The target is the archaeal large ribosomal subunit protein eL33.

Target sequence: MKGKVMNYRGGRRTQKTNQMIIAPEKSSSRDDASKLVGKKVEWTTPGGKKINGEVSRVHGGKGYIIARFEKGLPGQSLGTEVEIRD

Starting minibinder sequence: QIMEIAHEANDMINEVDLDDKQFRGLVDQTIDEFIEGMHLIFEAMENPSKADALMPKIMNKFRQFRRKHDEYMRRKAAAAQ

Here is the predicted structure of the unmutated complex.
């Protein structure tokens, strides 16, 4: 399943900072998003390197999630896709 | 212009503890305002010919986001004493 990256790690103040807001495709309700909690997330750099994370919680009633990545995503990730998988 | 707003909004949301349970309602409102603003920003980036027309809406949403963010930071700082 794909998801859109809604924020990236800021270059200078990145403290709480591996928390990323993700808009998953075909996730439009809290129930849809709740099925994703605990799943793996993966963002691939243009160079082919992978940054891994995990869905930590649901946000709101419109299907958004919060994911925690092993390190903050770079600014070029903004508006791009992540893979959400088991 | 639009990229500067996006970078500033992003810096501000990165200051928020998205898992904060003490001020859950305010955090969730702040995230919602951020998301709404970012959708407008994405629209402007995907449709450059519409960017000037979208700018007032983006600025208005960013101002709403900033108000929520600043209130959260104020309440968070007050609770930490």
């Amino acid at each position: 399943m794909k998801g859109k990256v809604m924020n990236y790690r800021g270059g200078r103040r990145t403290q709480k900072t591996n928390q990323m807001i993700i808009a998953p495709e075909k996730s439009s309700s809290r129930d849809d998003a709740s099925k994703l909690v605990g799943k793996k997330v993966e963002w691939t750099t243009p160079g082919g390197k992978k940054i891994n994370g995990e869905v930590s919680r649901v946000h709101g009633g419109k299907g958004y999630i919060i994911a925690r990545f092993e390190k903050g995503l770079p600014g070029q990730s903004l508006g791009t896709e992540v893979e959400i998988r088991d | 212009q639009i990229m500067e707003i996006a970078h500033e909004a992003n810096d501000m949301i990165n200051e928020v503890d998205l898992d904060d349970k003490q001020f859950r309602g305010l955090v969730d409102q702040t995230i919602d305002e951020f998301i709404e603003g970012m959708h407008l920003i994405f629209e402007a980036m995907e449709n450059p010919s519409k960017a000037d027309a979208l700018m007032p809406k983006i600025m208005n949403k960013f101002r709403q986001f900033r108000r929520k963010h600043d209130e959260y930071m104020r309440r968070k700082a007050a609770a930490a004493q």

The structures and binding effects described here, however plausible, are computed predictions rather than measurements.

## Design 1: D11Y+N14K

Both mutations lie in the binder's first helix, where Asp11 has no lasting target contact and Asn14 hydrogen-bonds to target Asn7 and the backbone of Tyr8. After D11Y+N14K, the interface is predicted to be about as stable as before, so the starting design remains the baseline, the best so far. Tyr11 finds no partner, while Lys14, Ile13 and Val16 gain backbone hydrogen bonds to target Arg9, which may offset the bonds lost with Asn14.

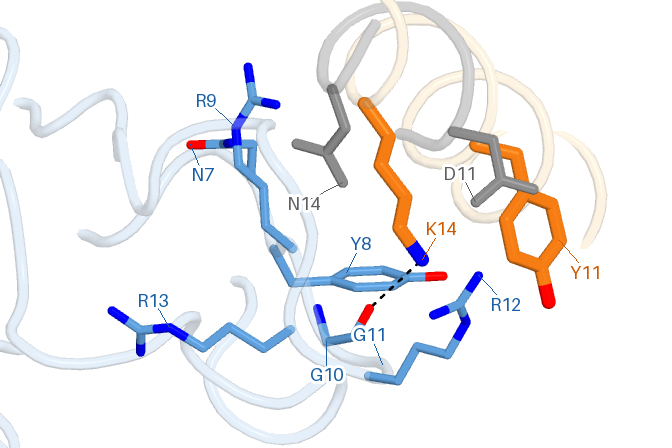
D11Y+N14K near target Asn7, Tyr8 and Arg9, with old side chains in gray, new ones in orange and target residues in blue. In every panel, a dashed line is a polar contact in that particular model; only those that persist from model to model count as bonds in the text.

## Design 2: D11E

This mutation lengthens the binder's unengaged Asp11 while keeping its charge. In the D11E variant, the predicted hold on the target is essentially unchanged, and the baseline stands. Glu11 also lacks a steady partner, which probably explains the indifference.

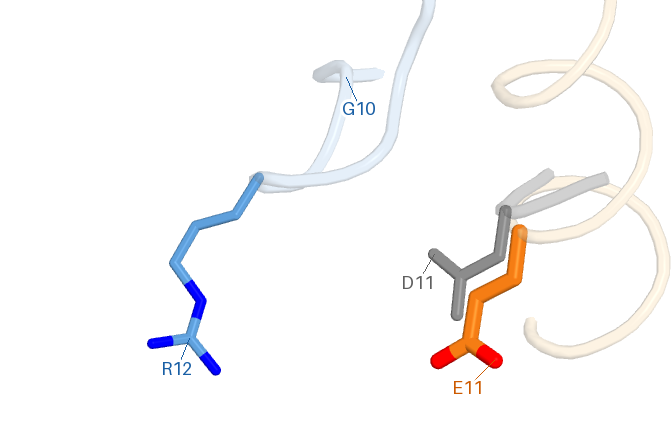
D11E with target Gly10 and Arg12.

## Design 3: N10L+F34S

Binder Asn10 rests against target Asn7 and Tyr8 and hydrogen-bonds to the Tyr8 backbone. Phe34, in the binder's second helix, touches target Met6, Asn7 and Ile21. Predicted binding after N10L+F34S is worse than that of the baseline. Leu10 adds contact with target Leu78 but loses the hydrogen bond, Ser34 makes no steady contact, and binder His7 lets go of Tyr8. Either the missing bond or the space left by the ring could be responsible.

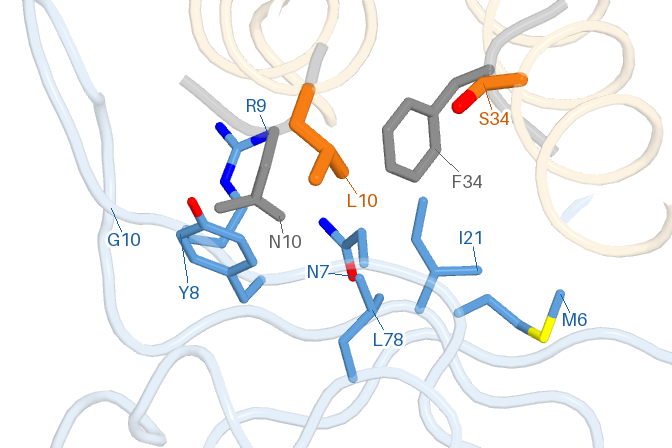
N10L+F34S with target Met6, Asn7, Tyr8, Ile21 and Leu78.

## Design 4: N10Y+F42V

Binder Asn10, the partner of target Asn7 and Tyr8, changes together with Phe42, which lies against target Lys4, Met6, Leu78 and Gly79. As a result of N10Y+F42V, predicted affinity falls sharply. No reliable bound arrangement emerges. Tyrosine may crowd a site that fits a small amide, and valine may cover too little of the phenylalanine's patch.

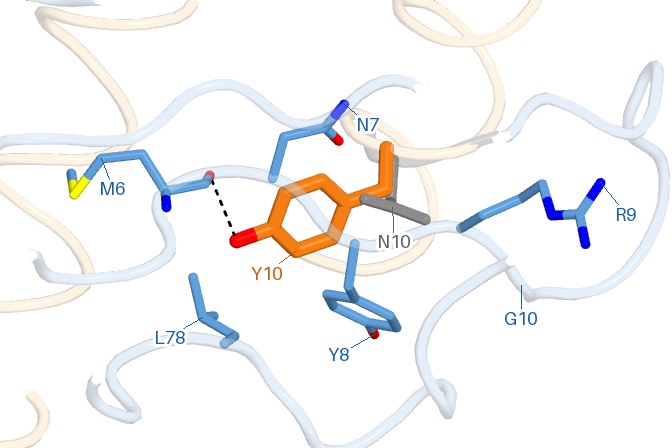
N10Y with target Asn7, Tyr8 and Leu78.

## Design 5: D19Y+D28T

Asp19, in the binder's loop, forms salt bridges with target Arg57 and Arg68 and hydrogen-bonds to Gln19. Binder Asp28 also pairs with target Arg57 and touches His59. The modelled interface after D19Y+D28T is far less stable. The binder cannot be placed with confidence, possibly because two carboxylates facing a basic surface disappear together.

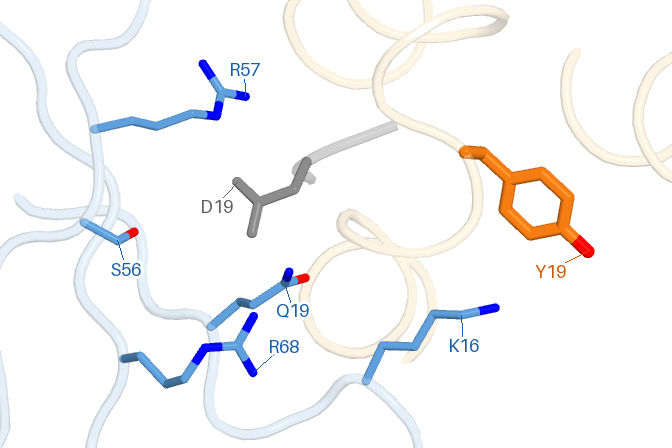
D19Y, laid onto the baseline pose, with target Gln19, Arg57 and Arg68.

## Design 6: D11Q+I35F

Binder Asp11 has no steady partner, whereas Ile35 sits against target Ile21 and Tyr64. In the D11Q+I35F variant, the computed hold on the target is weaker. Gln11 stays free and Phe35 additionally reaches target Met6 and His59, but hydrogen bonds vanish from binder Asp17 and Leu18 to target Gln19, and from binder Asp32 to His59. The larger ring may gain its contacts by displacing its neighbours.

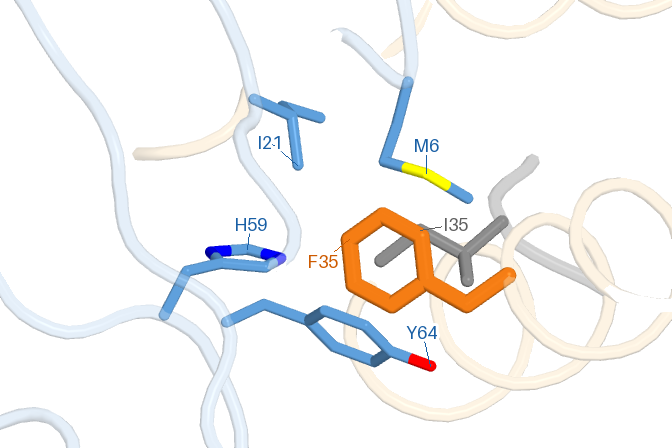
I35F with target Met6, Ile21, His59 and Tyr64.

## Design 7: L18K+F34P

Leu18 in the binder's loop nestles against target Gln19, Ile21 and Ile66, and its backbone bonds to Gln19 and Arg57. Binder Phe34 covers target Met6, Asn7 and Ile21. Binding after L18K+F34P is predicted to be far worse than the baseline's, with no dependable pose. Lysine brings charge to a largely nonpolar site and proline tends to break helices, so either could be at fault.

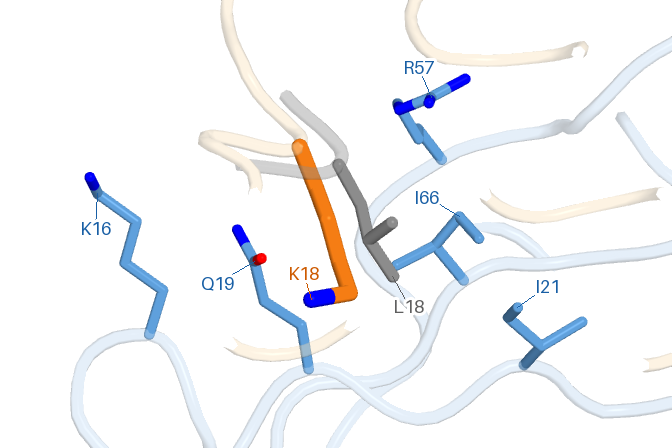
L18K, laid onto the baseline pose, with target Gln19, Ile21, Arg57 and Ile66.

## Design 8: I13L+F34H

Binder Ile13 only grazes target Asn7 and Ile21, both of which Phe34 touches along with target Met6. As a result of I13L+F34H, predicted affinity increases, and this design becomes the baseline.

Leu13 settles against Asn7, and His34 hydrogen-bonds to the Met6 backbone. The binder backbone at Leu13 and Val16 engages target Arg9, while Asn14 moves its bond from the backbone of target Tyr8 to that of Gly10. Histidine plausibly suits this site by keeping a ring while offering a polar nitrogen, although the pair does not separate its effect from leucine's.

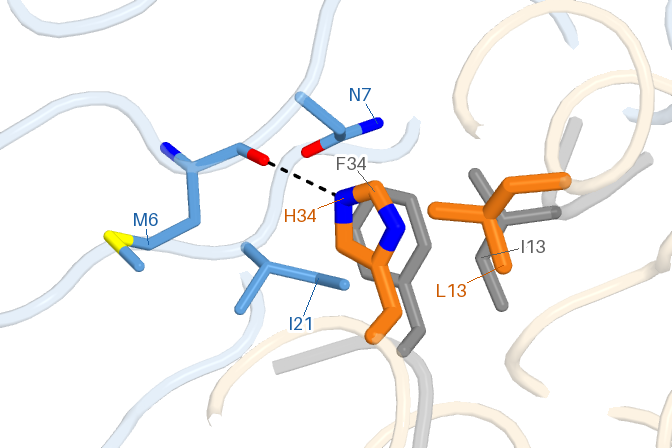
I13L+F34H with target Met6, Asn7 and Ile21.

## Design 9: R24K

Arg24, in the binder's second helix, lies close to the like charge of target Arg57. The interface after R24K is predicted to be more stable, and the mutation joins the baseline. Lys24 is still positive and still near Arg57. Its smaller charged group may be easier to accommodate, but the contacts show no clear cause.

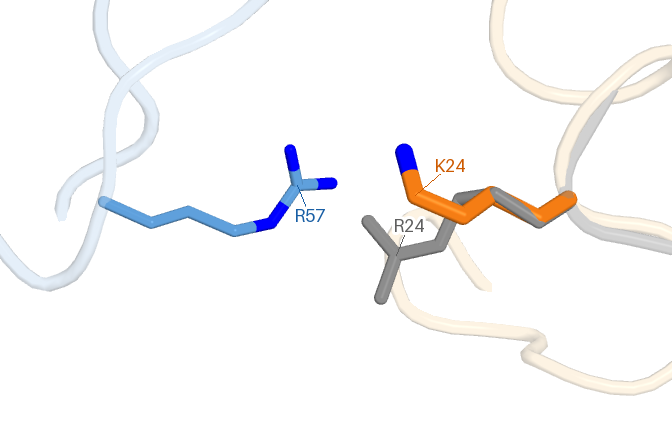
R24K with target Arg57.

## Design 10: L13I

Binder Leu13, which touches target Asn7 and bonds through its backbone to Arg9, reverts to isoleucine. In the L13I variant, the predicted hold is weaker, so leucine stays. Ile13 keeps the backbone bond but loses the Asn7 packing. Binder Val16 releases target Arg9, although Asn14 gains bonds to Arg9 and the Tyr8 backbone. The reversion isolates a contribution from leucine, perhaps because branching farther from the backbone fits better against Asn7.

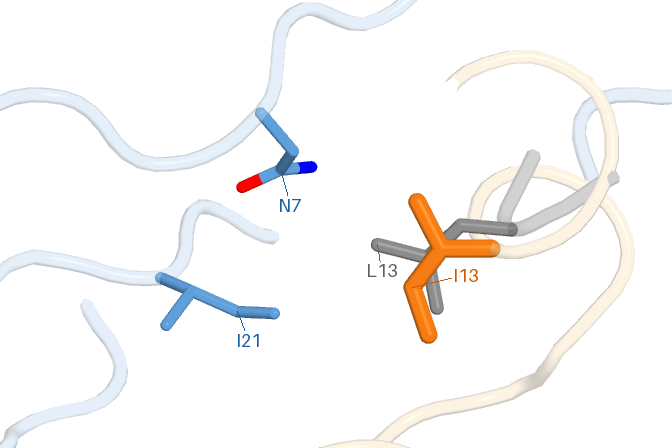
L13I with target Asn7 and Ile21.

## Design 11: M38I+H39E

In the binder's second helix, Met38 touches target Leu78, while His39 lies against target Met6 and Tyr64 and hydrogen-bonds to the latter. Computed binding after M38I+H39E is worse than that of the baseline. Ile38 meets Met6 instead of Leu78, and Glu39 keeps the Met6 contact and the hydrogen bond but no longer packs against Tyr64. Either loss of packing could matter.

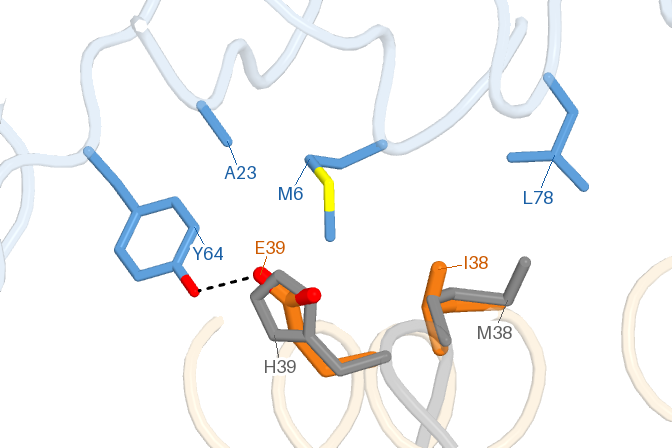
M38I+H39E with target Met6, Tyr64 and Leu78.

## Design 12: K24Q

This mutation removes the positive charge of binder Lys24 from the vicinity of target Arg57. As a result of K24Q, expected affinity decreases, and lysine is retained. Gln24 makes no persistent contact. Simple charge repulsion would favor glutamine, so the preference for lysine over both alternatives remains unexplained.

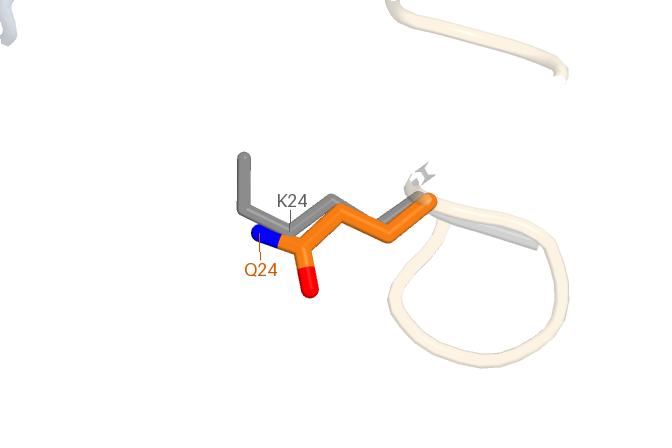
K24Q, with no target residue close enough to be drawn.

## Design 13: L18F+H39N

Binder Leu18 fits against target Gln19 and Ile21, and binder His39 against target Met6 and Tyr64. After L18F+H39N, the predicted interface is much less stable, and the binder's placement becomes uncertain. Phenylalanine may be too bulky for the leucine site, or asparagine too short to bond to Tyr64.

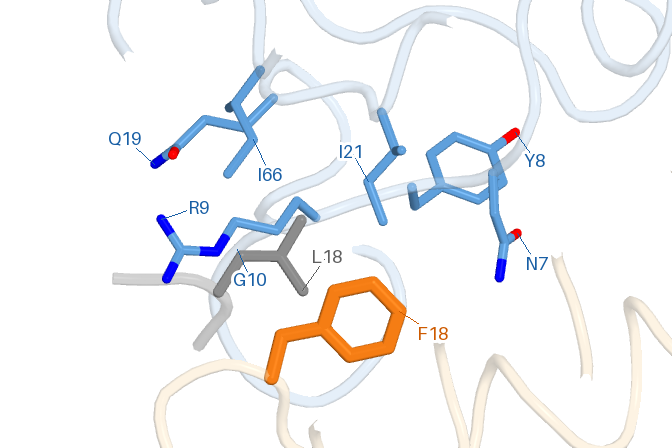
L18F with target Gln19, Ile21 and Ile66.

## Design 14: D17E+L18G

In the binder's loop, Asp17 touches target Lys16 and hydrogen-bonds to Gln19, while Leu18 engages target Gln19, Ile21 and Arg57. In the D17E+L18G variant, the modelled hold is far weaker. Neither new residue keeps a steady contact, and the binder shifts, with His7 and Asn10 losing their packing against target Tyr8. Glycine removes a nonpolar side chain and adds flexibility, which may unseat the loop, though Glu17 could contribute.

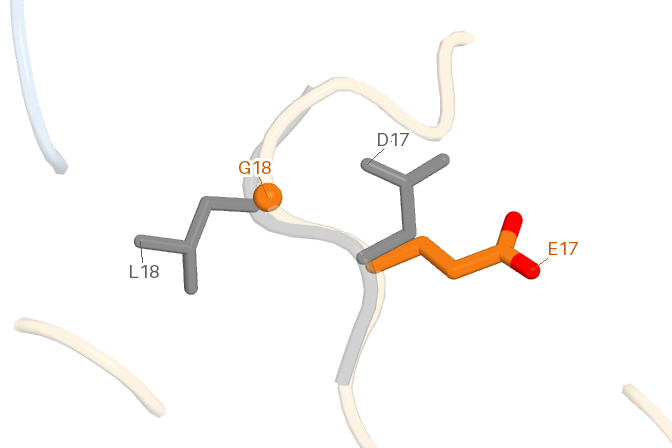
D17E+L18G, with the old binder laid onto the new pose and no target residue near enough to draw.

## Design 15: N10D+E15D

In the binder's first helix, Asn10 bonds to the backbone of target Tyr8, and Glu15 leans on target Arg13. Predicted binding after N10D+E15D falls far below the baseline's, and no trustworthy pose results. Aspartate resembles asparagine in shape but lacks its hydrogen-bond donor, a possible cause that cannot be separated from the shortening at position 15.

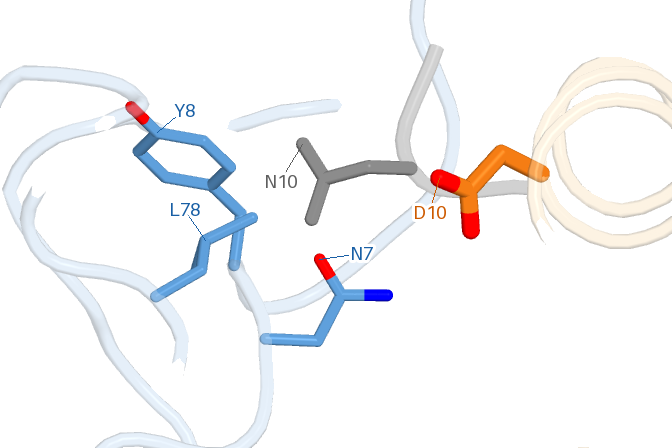
N10D with target Asn7, Tyr8 and Leu78.

## Design 16: V16K+L18R

Binder Val16 bonds through its backbone to target Arg9, and nearby Leu18 rests on target Gln19 and Ile21. As a result of V16K+L18R, computed affinity drops steeply. The binder moves, and both new side chains are left without steady partners. Two added positive charges probably suit neither nonpolar Ile21 nor the target's surrounding Arg9, Lys16 and Arg57.

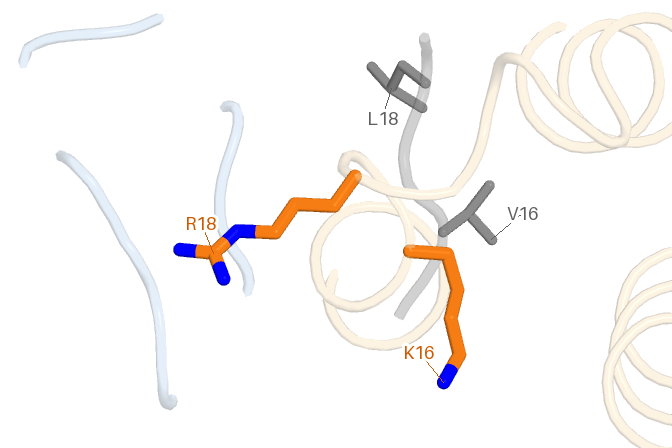
V16K+L18R, with the old binder laid onto the new pose and no target residue within drawing range.

## Design 17: N10I+D17T

Binder Asn10 and Asp17 hydrogen-bond to the target's Tyr8 backbone and Gln19, respectively. The interface after N10I+D17T is predicted to be far less stable. Ile10 touches target Asn7, Tyr8 and Leu78, and Thr17 still touches target Lys16, but both hydrogen bonds are gone. Binder Leu18 also leaves target Ile21, and Asp19 trades target Arg57 for Lys16. As with Leu10, extra nonpolar contact seems a poor substitute for directed polar bonds.

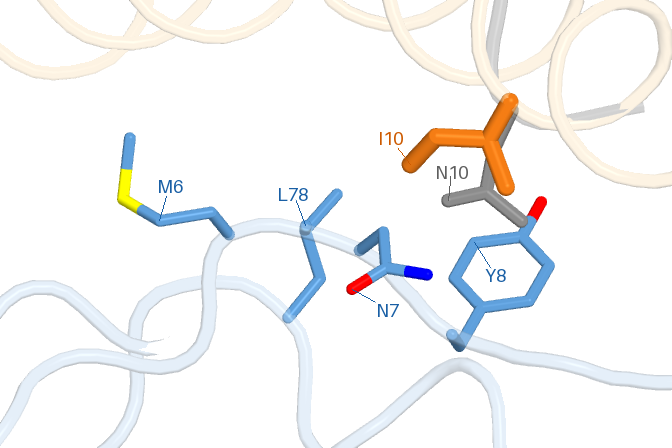
N10I with target Met6, Asn7, Tyr8 and Leu78.

## Design 18: H7E+H39N

Each of these binder histidines touches and hydrogen-bonds to a target tyrosine, His7 to Tyr8 and His39 to Tyr64. In the H7E+H39N variant, the expected hold is much weaker, with no well-defined complex. Disturbing both tyrosine contacts may loosen both helices at once. Since H39N again comes with a second mutation, its own cost is unknown.

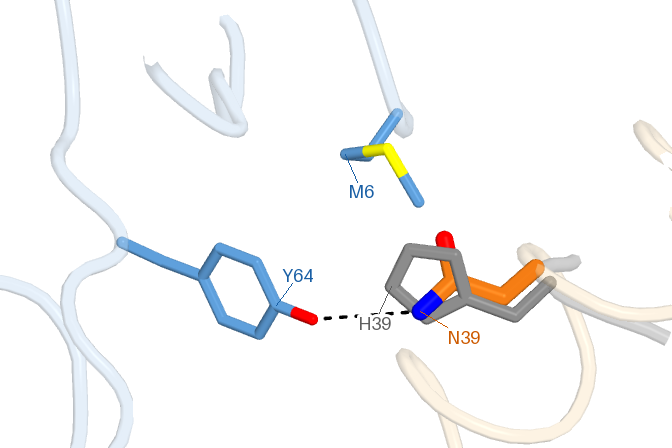
H39N with target Met6 and Tyr64.

## Design 19: D11E+H39E

In the baseline, binder Asp11 just brushes target Tyr8, while His39 engages target Met6 and Tyr64. Predicted binding after D11E+H39E is better than the baseline's, and both mutations are kept. Glu11 now hydrogen-bonds to Tyr8, and Glu39 preserves the Met6 contact and the Tyr64 hydrogen bond.

The longer reach at position 11 may help, as may added negative charge against a basic target. Neither mutation earns sole credit: D11E makes little difference in the starting design, and H39E fares worse when paired with M38I, so context appears to matter.

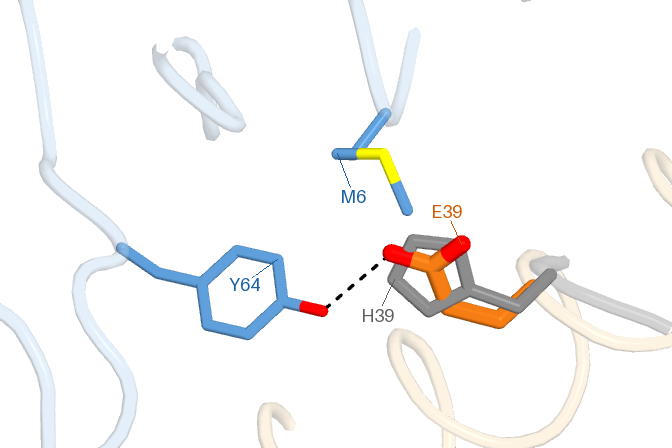
H39E with target Met6 and Tyr64.

## The resulting binder

The best design overall is Design 19, which carries D11E+I13L+R24K+F34H+H39E. It is predicted to bind far better than the starting design, through a confidently modelled interface.

Final sequence: QIMEIAHEANEMLNEVDLDDKQFKGLVDQTIDEHIEGMELIFEAMENPSKADALMPKIMNKFRQFRRKHDEYMRRKAAAAQ

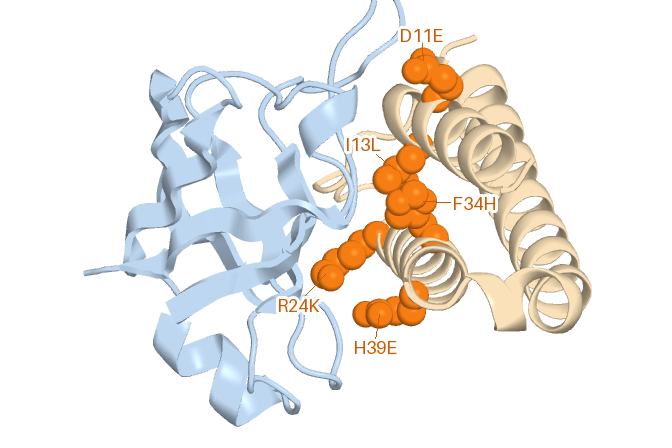
The whole final complex, with the target in pale blue, the binder in pale orange and side chains that differ from the start as orange spheres.

## What the target asks of a binder

Along the target loop from Asn7 to Gly10, the predictions favor a helix rich in hydrogen-bonding side chains: binder His7, Asn10 and Glu11 for target Tyr8, and binder Asn14 for the Gly10 backbone. Leucine is preferred to isoleucine at binder position 13. In the binder's loop, they favor a medium-sized aliphatic Leu18 on target Ile21, flanked by Asp17 and Asp19, whose acidic side chains face target Lys16, Gln19 and Arg57.

In the second helix, the favored pattern combines nonpolar Ile31, Ile35, Met38 and Phe42, covering target Met6, Ile21, Tyr64 and Leu78, with well-placed polar groups. Binder Asp32, His34, Glu39 and Glu46 meet the target's His59, Met6 backbone, Tyr64 and Lys4, respectively. Lysine is the best of the three residues tried at binder position 24, for reasons that are unclear.

The warnings come from paired mutations and are less certain for any one position. The predictions disfavor replacing binder Asn10 or Leu18, removing the acids near target Arg57, and adding positive charge to the binder's loop. They also argue against serine or proline at 34, an aromatic ring at 35, and short side chains at 39 or 42. Throughout, they tend to favor keeping the hydrogen-bond network over gaining nonpolar contact at its expense.